Reading an antibody interface on a DUF3240 family protein

The target is a DUF3240 family protein from Thiomicrorhabdus: MSLPQACVLRLSFKSELYDEMTDALLGFPHRRLSFWGTGIQMHHEQLQAITEQVSGYQRQSVIEVKTDLQEAEVLYRHLYEAVSGFDTCLIPILQPEWLMQKDLQ

The starting antibody Fv, numbered sequentially along each chain, is: VH: EVQLQQSGAELVRPGASVKLSCKASGYTSNIKLMHWVKQTPVHGLEWIGAIYLKSGNAVYNQKFKGKATLTADISSTTAYMELRSLTSEDSAVYFCISREAGKGVYYWGQGTTLTVSS VL: DIVMTQSPSSLAVSAGEKVTLSCKSSQSLVRDPYGRNRLAWYQQKPGLSPTLLIYWASNRHSGVPDRFTGSGSGTDFTLTITSVQAEDLAVYYCKQSFLPHTFGGGTKLEIK

Predicted complex (target, then binder):
């Protein structure tokens, strides 16, 4: 119980799967999720440059979902069934007292 | 190269239930989510909901919650829609539609005509 | 829900004329950071199922004649038919494909 409950689930995946990921997030059966996305360029020494070597990177997208520790596992299992191929990590949200304090006097 | 084959026309009485089916065939490995659409002259085309074939998780249009129940059988790549407590308002053509992962094209079934008549 | 508004509701034109059908969404349909849109156009001929004309706002589906062109982005979309043929008699629908999917009310095209 010492870990923060609030977290961000970060999803990274090939940009061609953006619609699948968005469908899965909008179709989450338990609640309406808050999420945001962006495109990224993934530089990697092991790119099979044979197919993607024009620029030396792979075009990917990242979506981040505001969630909590218990929900994140449920959400991950739903996404795992719905989308073929994504990487993920869980980012704790820290709100120390000095950040939340409105009266500094 | 995906085909969606729907069950045949139904003539049913008010108050009954009916279960419609939609089977995907061809290159179905990338077919994961099956949608259902209702068409009437009065309301046009309306999305009912969708189901993930593997997990059985379904999402519904609020208008159709309580009316429609979606189920699936992943082993046969078949989705089902049960419509309960039928009234004349449920008389419509019902379509299933689906898209391959990574593509923009939706495949449509041929439609199933449901007639609810006393 | 994203509301899809089509105009006109119907029109009649002579064969060979150019027509432009409008579809407007209540929210942006941009599907990803790279600017593609989750908007499709369908043609439904009398007594038949809808058939796809245009996906991702501007991509012509295979087998669709060159006279059909989709354009627009964000919230404003058009379907243009550059030389209407007799076989183009149909109702035309736009659809957005974020969940829940929503359809426009349709535009009925008649040939004078």
């Amino acid at each position: 119980m010492s870990l923060p409950q609030a977290c961000v689930l970060r999803l990274s995946f090939k940009s061609e799967l953006y619609d699948e990921m968005t469908d899965a997030l909008l179709g989450f059966p338990h609640r309406r999720l808050s999420f945001w996305g962006t495109g990224i360029q993934m530089h990697h020494e092991q790119l099979q440059a044979i197919t993607e070597q024009v620029s030396g990177y792979q075009r990917q997208s990242v979506i981040e979902v505001k969630t909590d520790l218990q929900e994140a596992e449920v959400l991950y299992r739903h996404l795992y069934e719905a989308v073929s191929g994504f990487d993920t990590c869980l980012i704790p949200i820290l709100q120390p007292e000095w950040l939340m304090q409105k009266d500094l006097q | 190269e995906v085909q969606l084959q729907q069950s045949g026309a139904e003539l049913v009485r008010p108050g009954a239930s009916v279960k419609l089916s939609c089977k995907a065939s061809g290159y179905t490995s990338n077919i994961k989510l099956m949608h259902w659409v209702k068409q009437t002259p009065v309301h046009g085309l309306e999305w009912i909901g969708a189901i993930y074939l593997k997990s059985g998780n379904a999402v519904y249009n609020q208008k159709f919650k309580g009316k429609a129940t979606l189920t699936a059988d992943i082993s046969s790549t078949t989705a089902y829609m049960e419509l309960r407590s039928l009234t004349s308002e449920d008389s419509a053509v019902y379509f299933c539609i689906s898209r391959e992962a990574g593509k923009g094209v939706y495949y449509w079934g041929q439609g199933t005509t449901l007639t609810v008549s006393s | 829900d994203i509301v899809m508004t089509q105009s006109p509701s119907s029109l009649a034109v002579s064969a060979g004329e150019k027509v432009t059908l409008s579809c407007k969404s209540s929210q942006s349909l941009v599907r990803d950071p790279y600017g593609r849109n989750r908007l499709a156009w369908y043609q439904q001929k009398p007594g038949l199922s809808p058939t796809l004309l245009i996906y991702w706002a501007s991509n012509r589906h295979s087998g669709v004649p060159d006279r059909f062109t989709g354009s627009g982005s964000g919230t404003d979309f058009t379907l243009t038919i550059t030389s209407v043929q007799a076989e183009d008699l149909a109702v035309y629908y736009c659809k957005q494909s974020f969940l829940p999917h929503t359809f426009g009310g349709g535009t009925k095209l008649e040939i004078k």

All structures and outcomes here are computed rather than measured, and real binding may differ.

I'm tempted to drop heavy-chain p.Ala101Ile/p.Gly102Arg with light-chain p.Pro33Phe/p.Tyr34Glu from the panel. Would I miss a better binder? No, predicted binding falls sharply. In the starting design, heavy-chain Ala101 and Gly102 meet target Glu20 in CDR-H3, while light-chain Pro33 and Tyr34 in CDR-L1 lie against the strand around target Gly39. The variant has no reliable pose, perhaps because bulkier side chains crowd these patches.

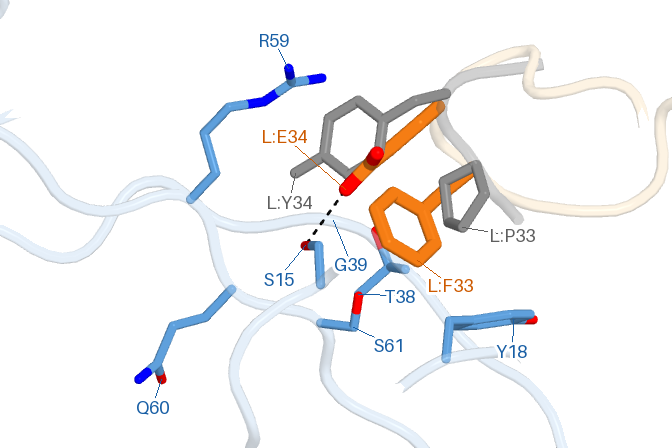
Light-chain p.Pro33Phe/p.Tyr34Glu near target Tyr18, Gly39 and Arg59, with old side chains gray, new ones orange and target residues blue. Here and below, any dashes link polar atoms that lie close in one sampled model; the text goes by what most predictions agree on, which may be fewer bonds.

How would heavy-chain p.Leu33Arg with light-chain p.Arg31Leu change engagement with the target? Modelled engagement weakens greatly, and the pose becomes uncertain. Light-chain Arg31 forms a salt bridge with target Asp19 that leucine cannot make. Heavy-chain Leu33, in CDR-H1, only grazes target Asp23, and an arginine there may not fit despite its complementary charge.

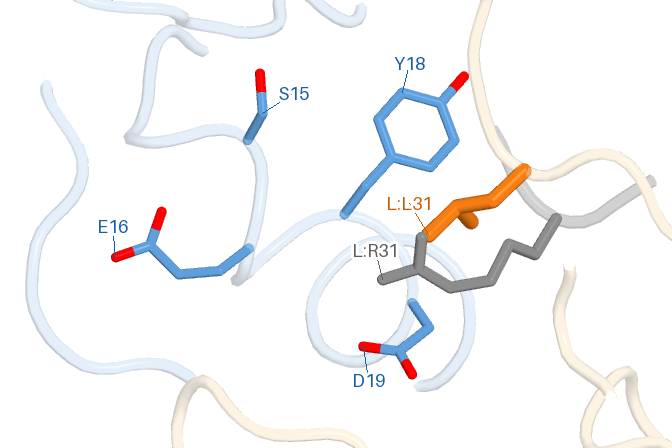
Light-chain p.Arg31Leu beside target Tyr18 and Asp19.

Should I expect heavy-chain p.Tyr52Leu/p.Gly102Leu with light-chain p.Pro33Val/p.Ser97Phe to boost binding? No, expect a steep decline, with no dependable pose. Heavy-chain Tyr52, in CDR-H2, hydrogen-bonds to the target's Ala24 backbone and rests on His78 and Ala82, a span leucine may be too small to cover. Replacing glycine and proline could also reshape their loops.

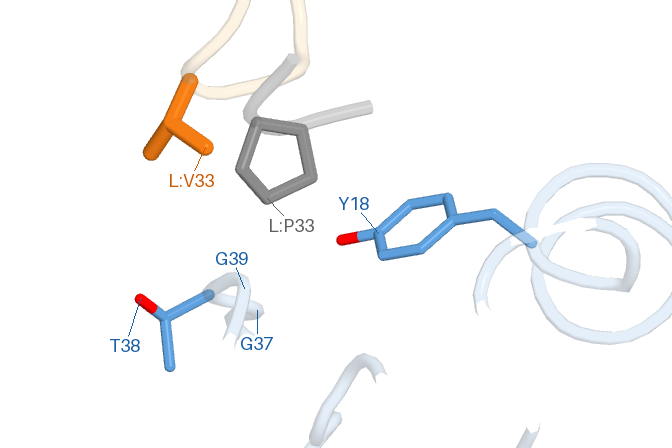
Light-chain p.Pro33Val, laid onto the earlier design's pose, near target Tyr18, Thr38 and Gly39.

Does heavy-chain p.Tyr52Trp/p.Asn57Arg with light-chain p.Tyr34Phe improve, impair or maintain binding? It likely improves it, and this becomes the working design. Heavy-chain Trp52 gives up tyrosine's hydrogen bond but spreads across target Asp23, Ala24, Gly27 and Ala82, while Arg57 leans on His78 where asparagine made a hydrogen bond. Light-chain Phe34 loses its backbone bonds to target Ile40 and Gln60 but stays against Ser15 and Arg59. Broader packing plausibly outweighs the lost bonds, though no substitution is tested alone.

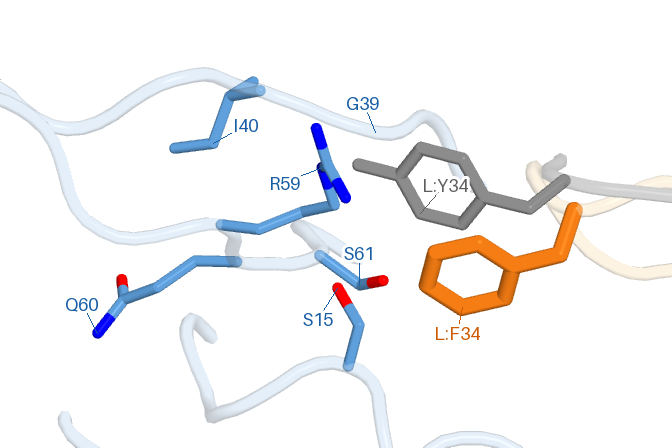
Light-chain p.Tyr34Phe among target Ser15, Ile40, Arg59 and Gln60.

If I leave out heavy-chain p.Ser55Gly with light-chain p.Asp32Asn, do I miss a better binder? Yes, it is predicted to bind better, and both substitutions carry forward. Light-chain Asp32 sits close to target Asp19, so asparagine may relieve repulsion while still touching Tyr18. Light-chain Phe34 trades target Arg59 for Tyr18, and heavy-chain Gly55 largely gives up serine's contact with target Glu81.

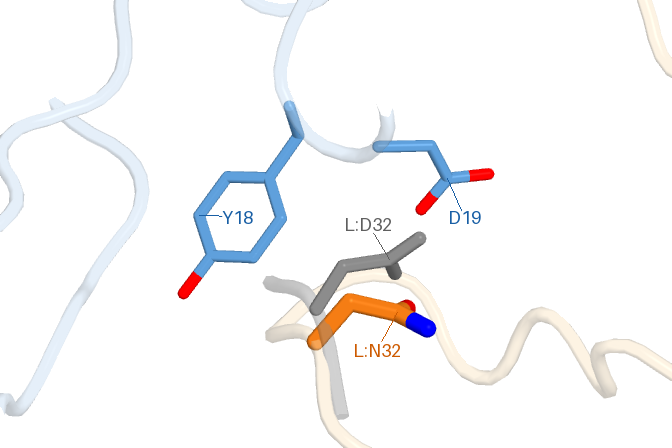
Light-chain p.Asp32Asn beside target Tyr18 and Asp19.

What would heavy-chain p.Trp52Leu/p.Gly55Ser/p.Arg57Tyr with light-chain p.Phe34Tyr do to engagement? It is predicted to weaken it severely, leaving no credible pose. In the working design, heavy-chain Trp52 spans the target's Asp23 and His78 helices, and Arg57 touches Pro29 and hydrogen-bonds to His78. Losing both probably matters more than the other substitutions, which restore starting residues.

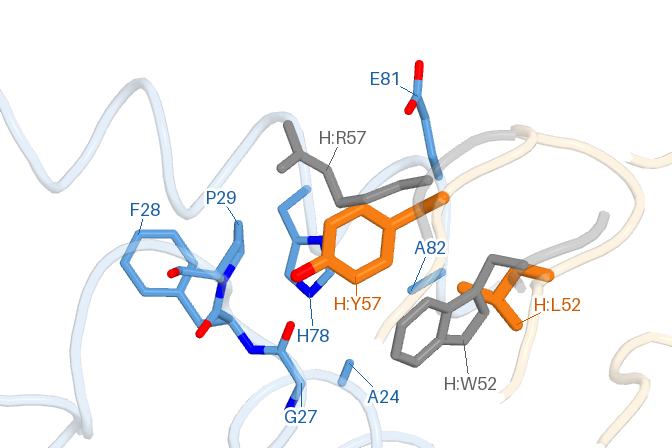
Heavy-chain p.Trp52Leu/p.Arg57Tyr, laid onto the earlier design's pose, near target Ala24, Pro29 and His78.

Can I expect a boost from heavy-chain p.Trp52Phe/p.Arg57Ser with light-chain p.Asn32Arg/p.Phe98His? No, expect a large decline. Heavy-chain Phe52 no longer reaches target Asp23, and Ser57 keeps Pro29 but loses His78. In CDR-L3, light-chain His98 abandons the packing phenylalanine made on target Thr22 and Leu26. Gains such as a backbone hydrogen bond between light-chain Arg32 and target Tyr18 apparently cannot compensate.

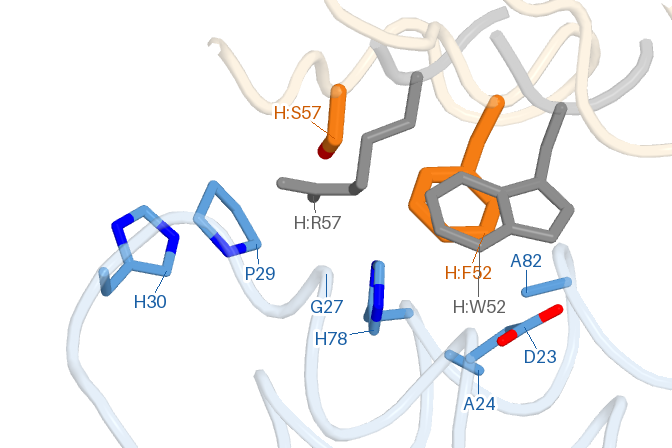
Heavy-chain p.Trp52Phe/p.Arg57Ser near target Asp23, Pro29 and His78.

Is heavy-chain p.Ala101Lys with light-chain p.Phe34Asn likely to improve, impair or maintain binding? It likely impairs it badly, and no firm pose emerges. Lysine looks attractive beside target Glu20, but alanine's close contact may leave little room. Asparagine also removes the light-chain ring that lies against target Ser15 and Tyr18.

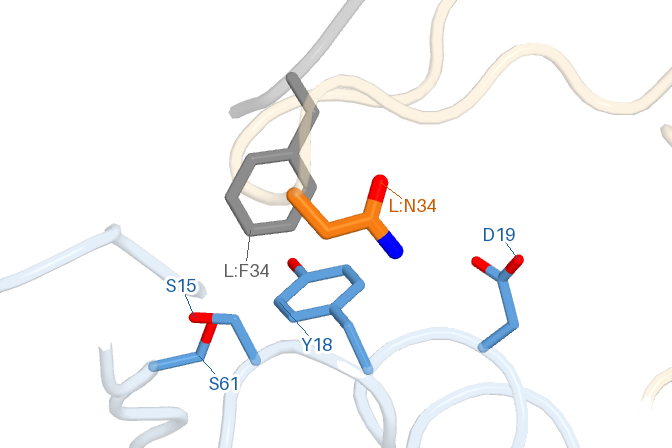
Light-chain p.Phe34Asn near target Ser15 and Tyr18.

Would skipping heavy-chain p.Trp52Tyr/p.Gly55Ser with light-chain p.Pro33Trp cost me a better binder? No, computed binding is far poorer. Heavy-chain Ser55 gains a hydrogen bond to target Glu81, and light-chain Trp33 gains one to Ser61. However, heavy-chain Tyr52 retains only Ala82 from tryptophan's broad footprint, while light-chain Phe34 and Phe98 lose target Ser15 and Thr22, respectively. Here the new hydrogen bonds seem worth less than the lost packing.

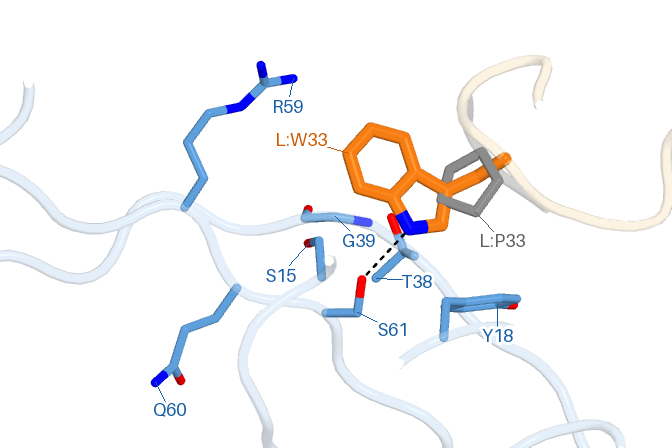
Light-chain p.Pro33Trp near target Tyr18, Thr38, Gly39 and Ser61.

How does engagement respond to heavy-chain p.Trp52Leu/p.Gly55Glu/p.Arg57Tyr with light-chain p.Arg31Lys? It drops steeply in the prediction, with no trustworthy pose. Heavy-chain Trp52 and Arg57 again lose their hold around target His78, and Glu55 could put a like charge beside target Glu81. Light-chain Arg31 now only brushes target Tyr18, so it has little contact to lose.

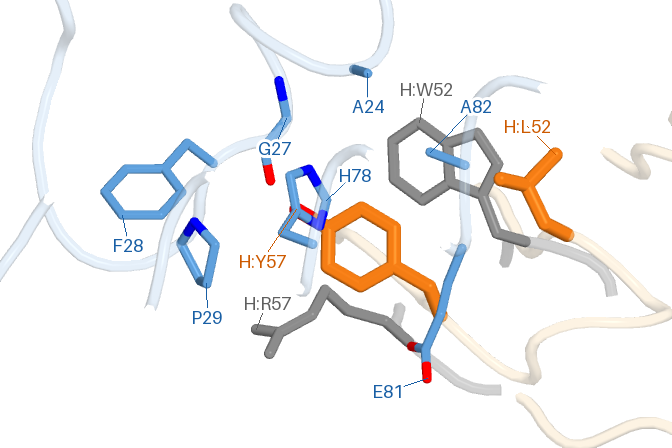
Heavy-chain p.Trp52Leu/p.Arg57Tyr, laid onto the earlier design's pose, near target His78, Glu81 and Ala82.

Should heavy-chain p.Gly55Ser with light-chain p.Phe34Met/p.Ser97Asn/p.Leu99His boost binding? No, a major decline is expected, and the pose is unresolved. Methionine replaces the flat light-chain ring against target Tyr18 with a flexible chain. In CDR-L3, Leu99 presses on target Asp23 and Ser97 just skims it, so substitutions there may disturb a close fit.

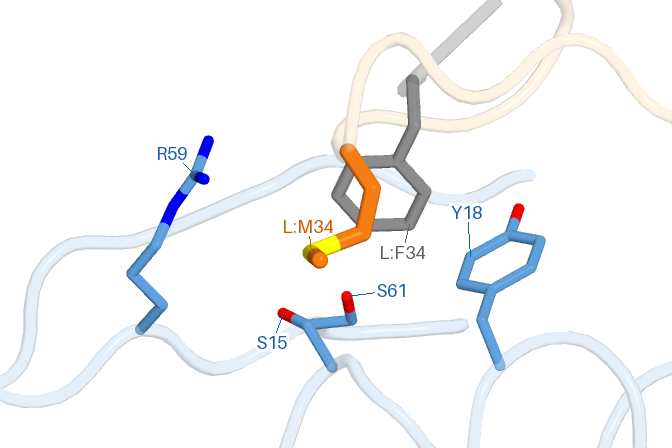
Light-chain p.Phe34Met near target Ser15 and Tyr18.

Will heavy-chain p.Trp52Leu/p.Arg57Tyr with light-chain p.Phe34Tyr improve, impair or maintain binding? It likely impairs it greatly, again without a reliable pose. This step repeats an earlier combination but keeps heavy-chain Gly55, so that decline does not require serine there. Suspicion falls on losing the tryptophan and arginine around target His78, though the light-chain substitution could contribute.

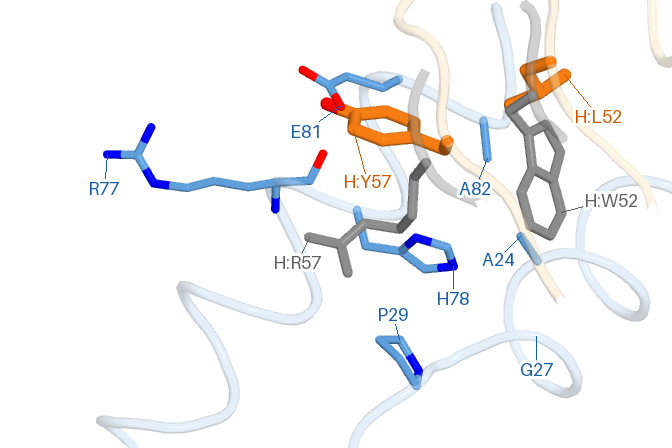
Heavy-chain p.Trp52Leu/p.Arg57Tyr, laid onto the earlier design's pose, near target Gly27, Arg77 and His78.

Suppose I drop heavy-chain p.Leu33Val/p.Arg99Tyr with light-chain p.Pro33Val. Am I missing a better binder? No, predicted binding is much worse, and the model cannot place the antibody with confidence. Heavy-chain Arg99, in CDR-H3, forms salt bridges with target Glu20 and Asp23, which neutral tyrosine cannot reproduce. The valines may also loosen the fit near target Asp23 and Tyr18.

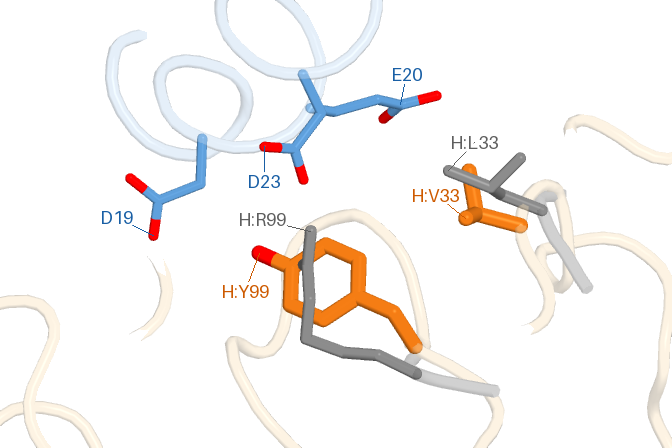
Heavy-chain p.Arg99Tyr/p.Leu33Val near target Asp19, Glu20 and Asp23.

How would heavy-chain p.Ser29Phe/p.Lys32Asn/p.Val59Phe with light-chain p.Arg31His change engagement? It strengthens modelled engagement, and the whole set enters the working design. In CDR-H1, Lys32 only grazes target Ser84, whereas Asn32 hydrogen-bonds to the backbone of Glu81 and Ala82. Heavy-chain Phe59 covers target Gly27 as valine did, and a ring may suit the flat surface that glycine leaves. Heavy-chain Phe29 makes no lasting target contact and light-chain His31 hardly touches Tyr18, so contacts reveal no benefit from either.

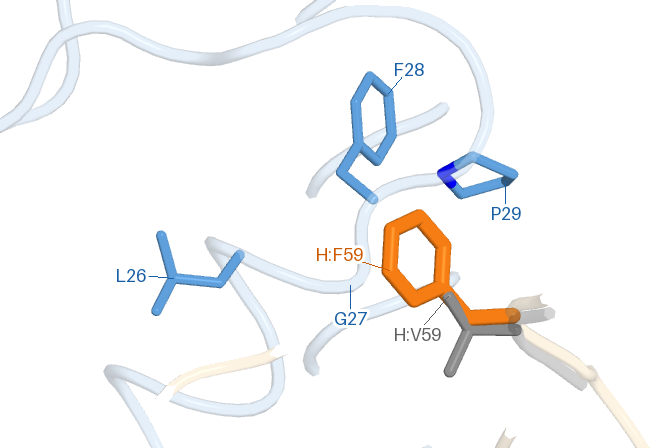
Heavy-chain p.Val59Phe beside target Leu26, Gly27 and Pro29.

Is a boost likely from heavy-chain p.Phe59His/p.Arg99Ile? No, expect a sharp decline and no settled pose. Isoleucine removes the positive charge that pairs with target Glu20 and Asp23, and histidine puts a more polar ring over Gly27. The lost salt bridges are a plausible cause, but this step cannot separate the effects.

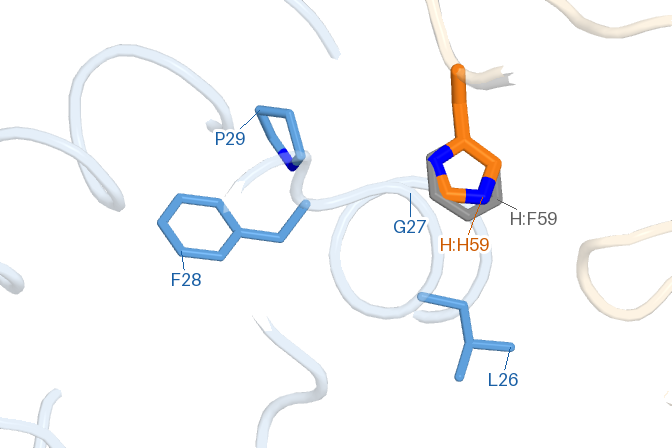
Heavy-chain p.Phe59His beside target Gly27 and Phe28.

Does heavy-chain p.Leu33Lys with light-chain p.His31Asp improve, impair or maintain binding? It likely impairs it severely, leaving the pose in doubt. Heavy-chain Leu33 sits against target Asp23, where lysine, like arginine earlier, may be too long. Light-chain His31 makes little contact, but aspartate brings a negative charge toward target Asp19.

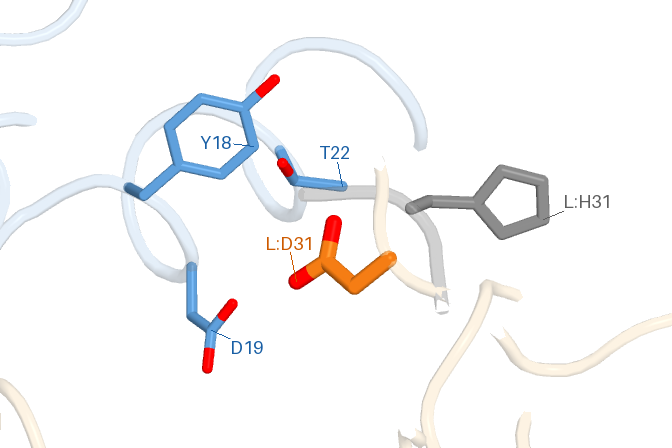
Light-chain p.His31Asp, laid onto the earlier design's pose, near target Tyr18, Asp19 and Thr22.

I'm inclined to cut heavy-chain p.Phe59Val/p.Arg99His/p.Glu100Leu/p.Ala101Lys. Would a better binder go with it? No, it is predicted to bind far worse. His99 loses arginine's salt bridges and merely brushes target Asp23, while Val59 scarcely reaches Gly27. Leu100 loses a faint contact with target Glu20. Lys101 touches Glu20 without forming a salt bridge, which suggests that the placement of a positive charge matters.

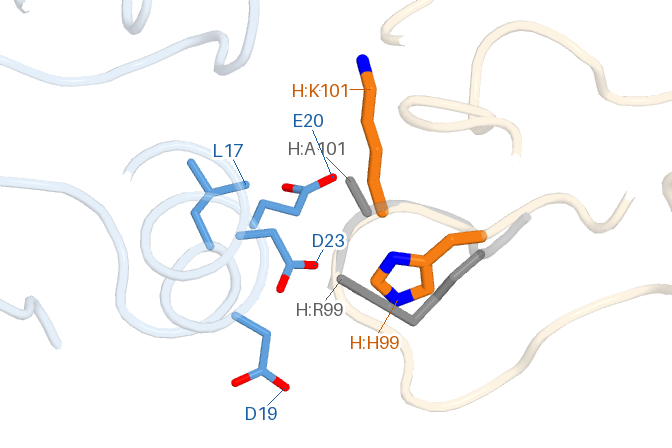
Heavy-chain p.Ala101Lys/p.Arg99His near target Glu20 and Asp23.

What does heavy-chain p.Phe59Tyr with light-chain p.Asn32Asp do to engagement? It weakens it in the prediction. Heavy-chain Tyr59 still covers target Gly27, but light-chain Asp32 pulls away from Tyr18, and light-chain Phe34 loses Tyr18 too. Renewed repulsion from target Asp19 would fit the earlier gain with asparagine, although an effect of the tyrosine hydroxyl cannot be excluded.

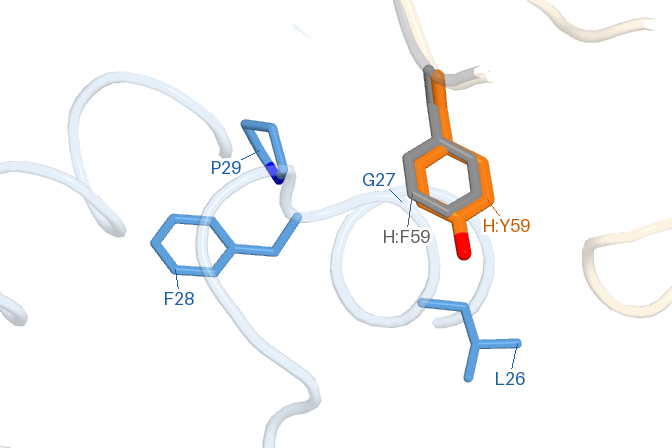
Heavy-chain p.Phe59Tyr beside target Gly27 and Pro29.

The best design overall carries heavy-chain p.Ser29Phe/p.Lys32Asn/p.Tyr52Trp/p.Ser55Gly/p.Asn57Arg/p.Val59Phe and light-chain p.Arg31His/p.Asp32Asn/p.Tyr34Phe. It is predicted to bind far better than the start, with a confidently modelled interface.

Its sequence is: VH: EVQLQQSGAELVRPGASVKLSCKASGYTFNINLMHWVKQTPVHGLEWIGAIWLKGGRAFYNQKFKGKATLTADISSTTAYMELRSLTSEDSAVYFCISREAGKGVYYWGQGTTLTVSS VL: DIVMTQSPSSLAVSAGEKVTLSCKSSQSLVHNPFGRNRLAWYQQKPGLSPTLLIYWASNRHSGVPDRFTGSGSGTDFTLTITSVQAEDLAVYYCKQSFLPHTFGGGTKLEIK

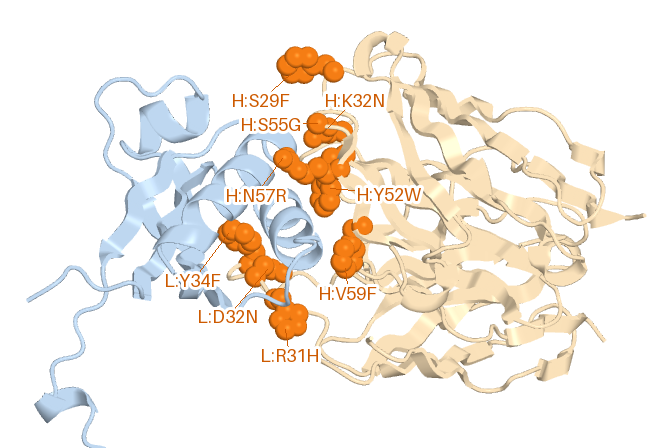
The final complex, with the target pale blue, the binder pale orange and side chains that differ from the start as orange spheres.

The predictions favor well-placed positive charge against the target's acidic helix: heavy-chain Arg99 pairs with Glu20 and Asp23, and light-chain Arg38 with Asp19 and Asp23. Around them, they favor small heavy-chain Ala101 and Gly102 at Glu20, and leucines at heavy-chain 33 and light-chain 99 against Asp23.

Aromatic packing carries much of the rest, with heavy-chain Trp52 spanning both helices, heavy-chain Phe59 over Gly27, light-chain Phe98 on Thr22 and Leu26, and light-chain Phe34 joining Pro33 and neutral Asn32 at Tyr18. On the other helix, the predictions favor heavy-chain Asn32 bonding to the backbone of Glu81 and Ala82, and heavy-chain Arg57 meeting His78 and pairing with Glu81, despite nearby target Arg77.

They argue against shrinking heavy-chain Trp52, replacing heavy-chain Arg99 or light-chain Pro33, adding acidic residues near target Asp19, and putting long basic side chains at heavy-chain 33 or 101. Because every step combines substitutions, each of these preferences remains an inference.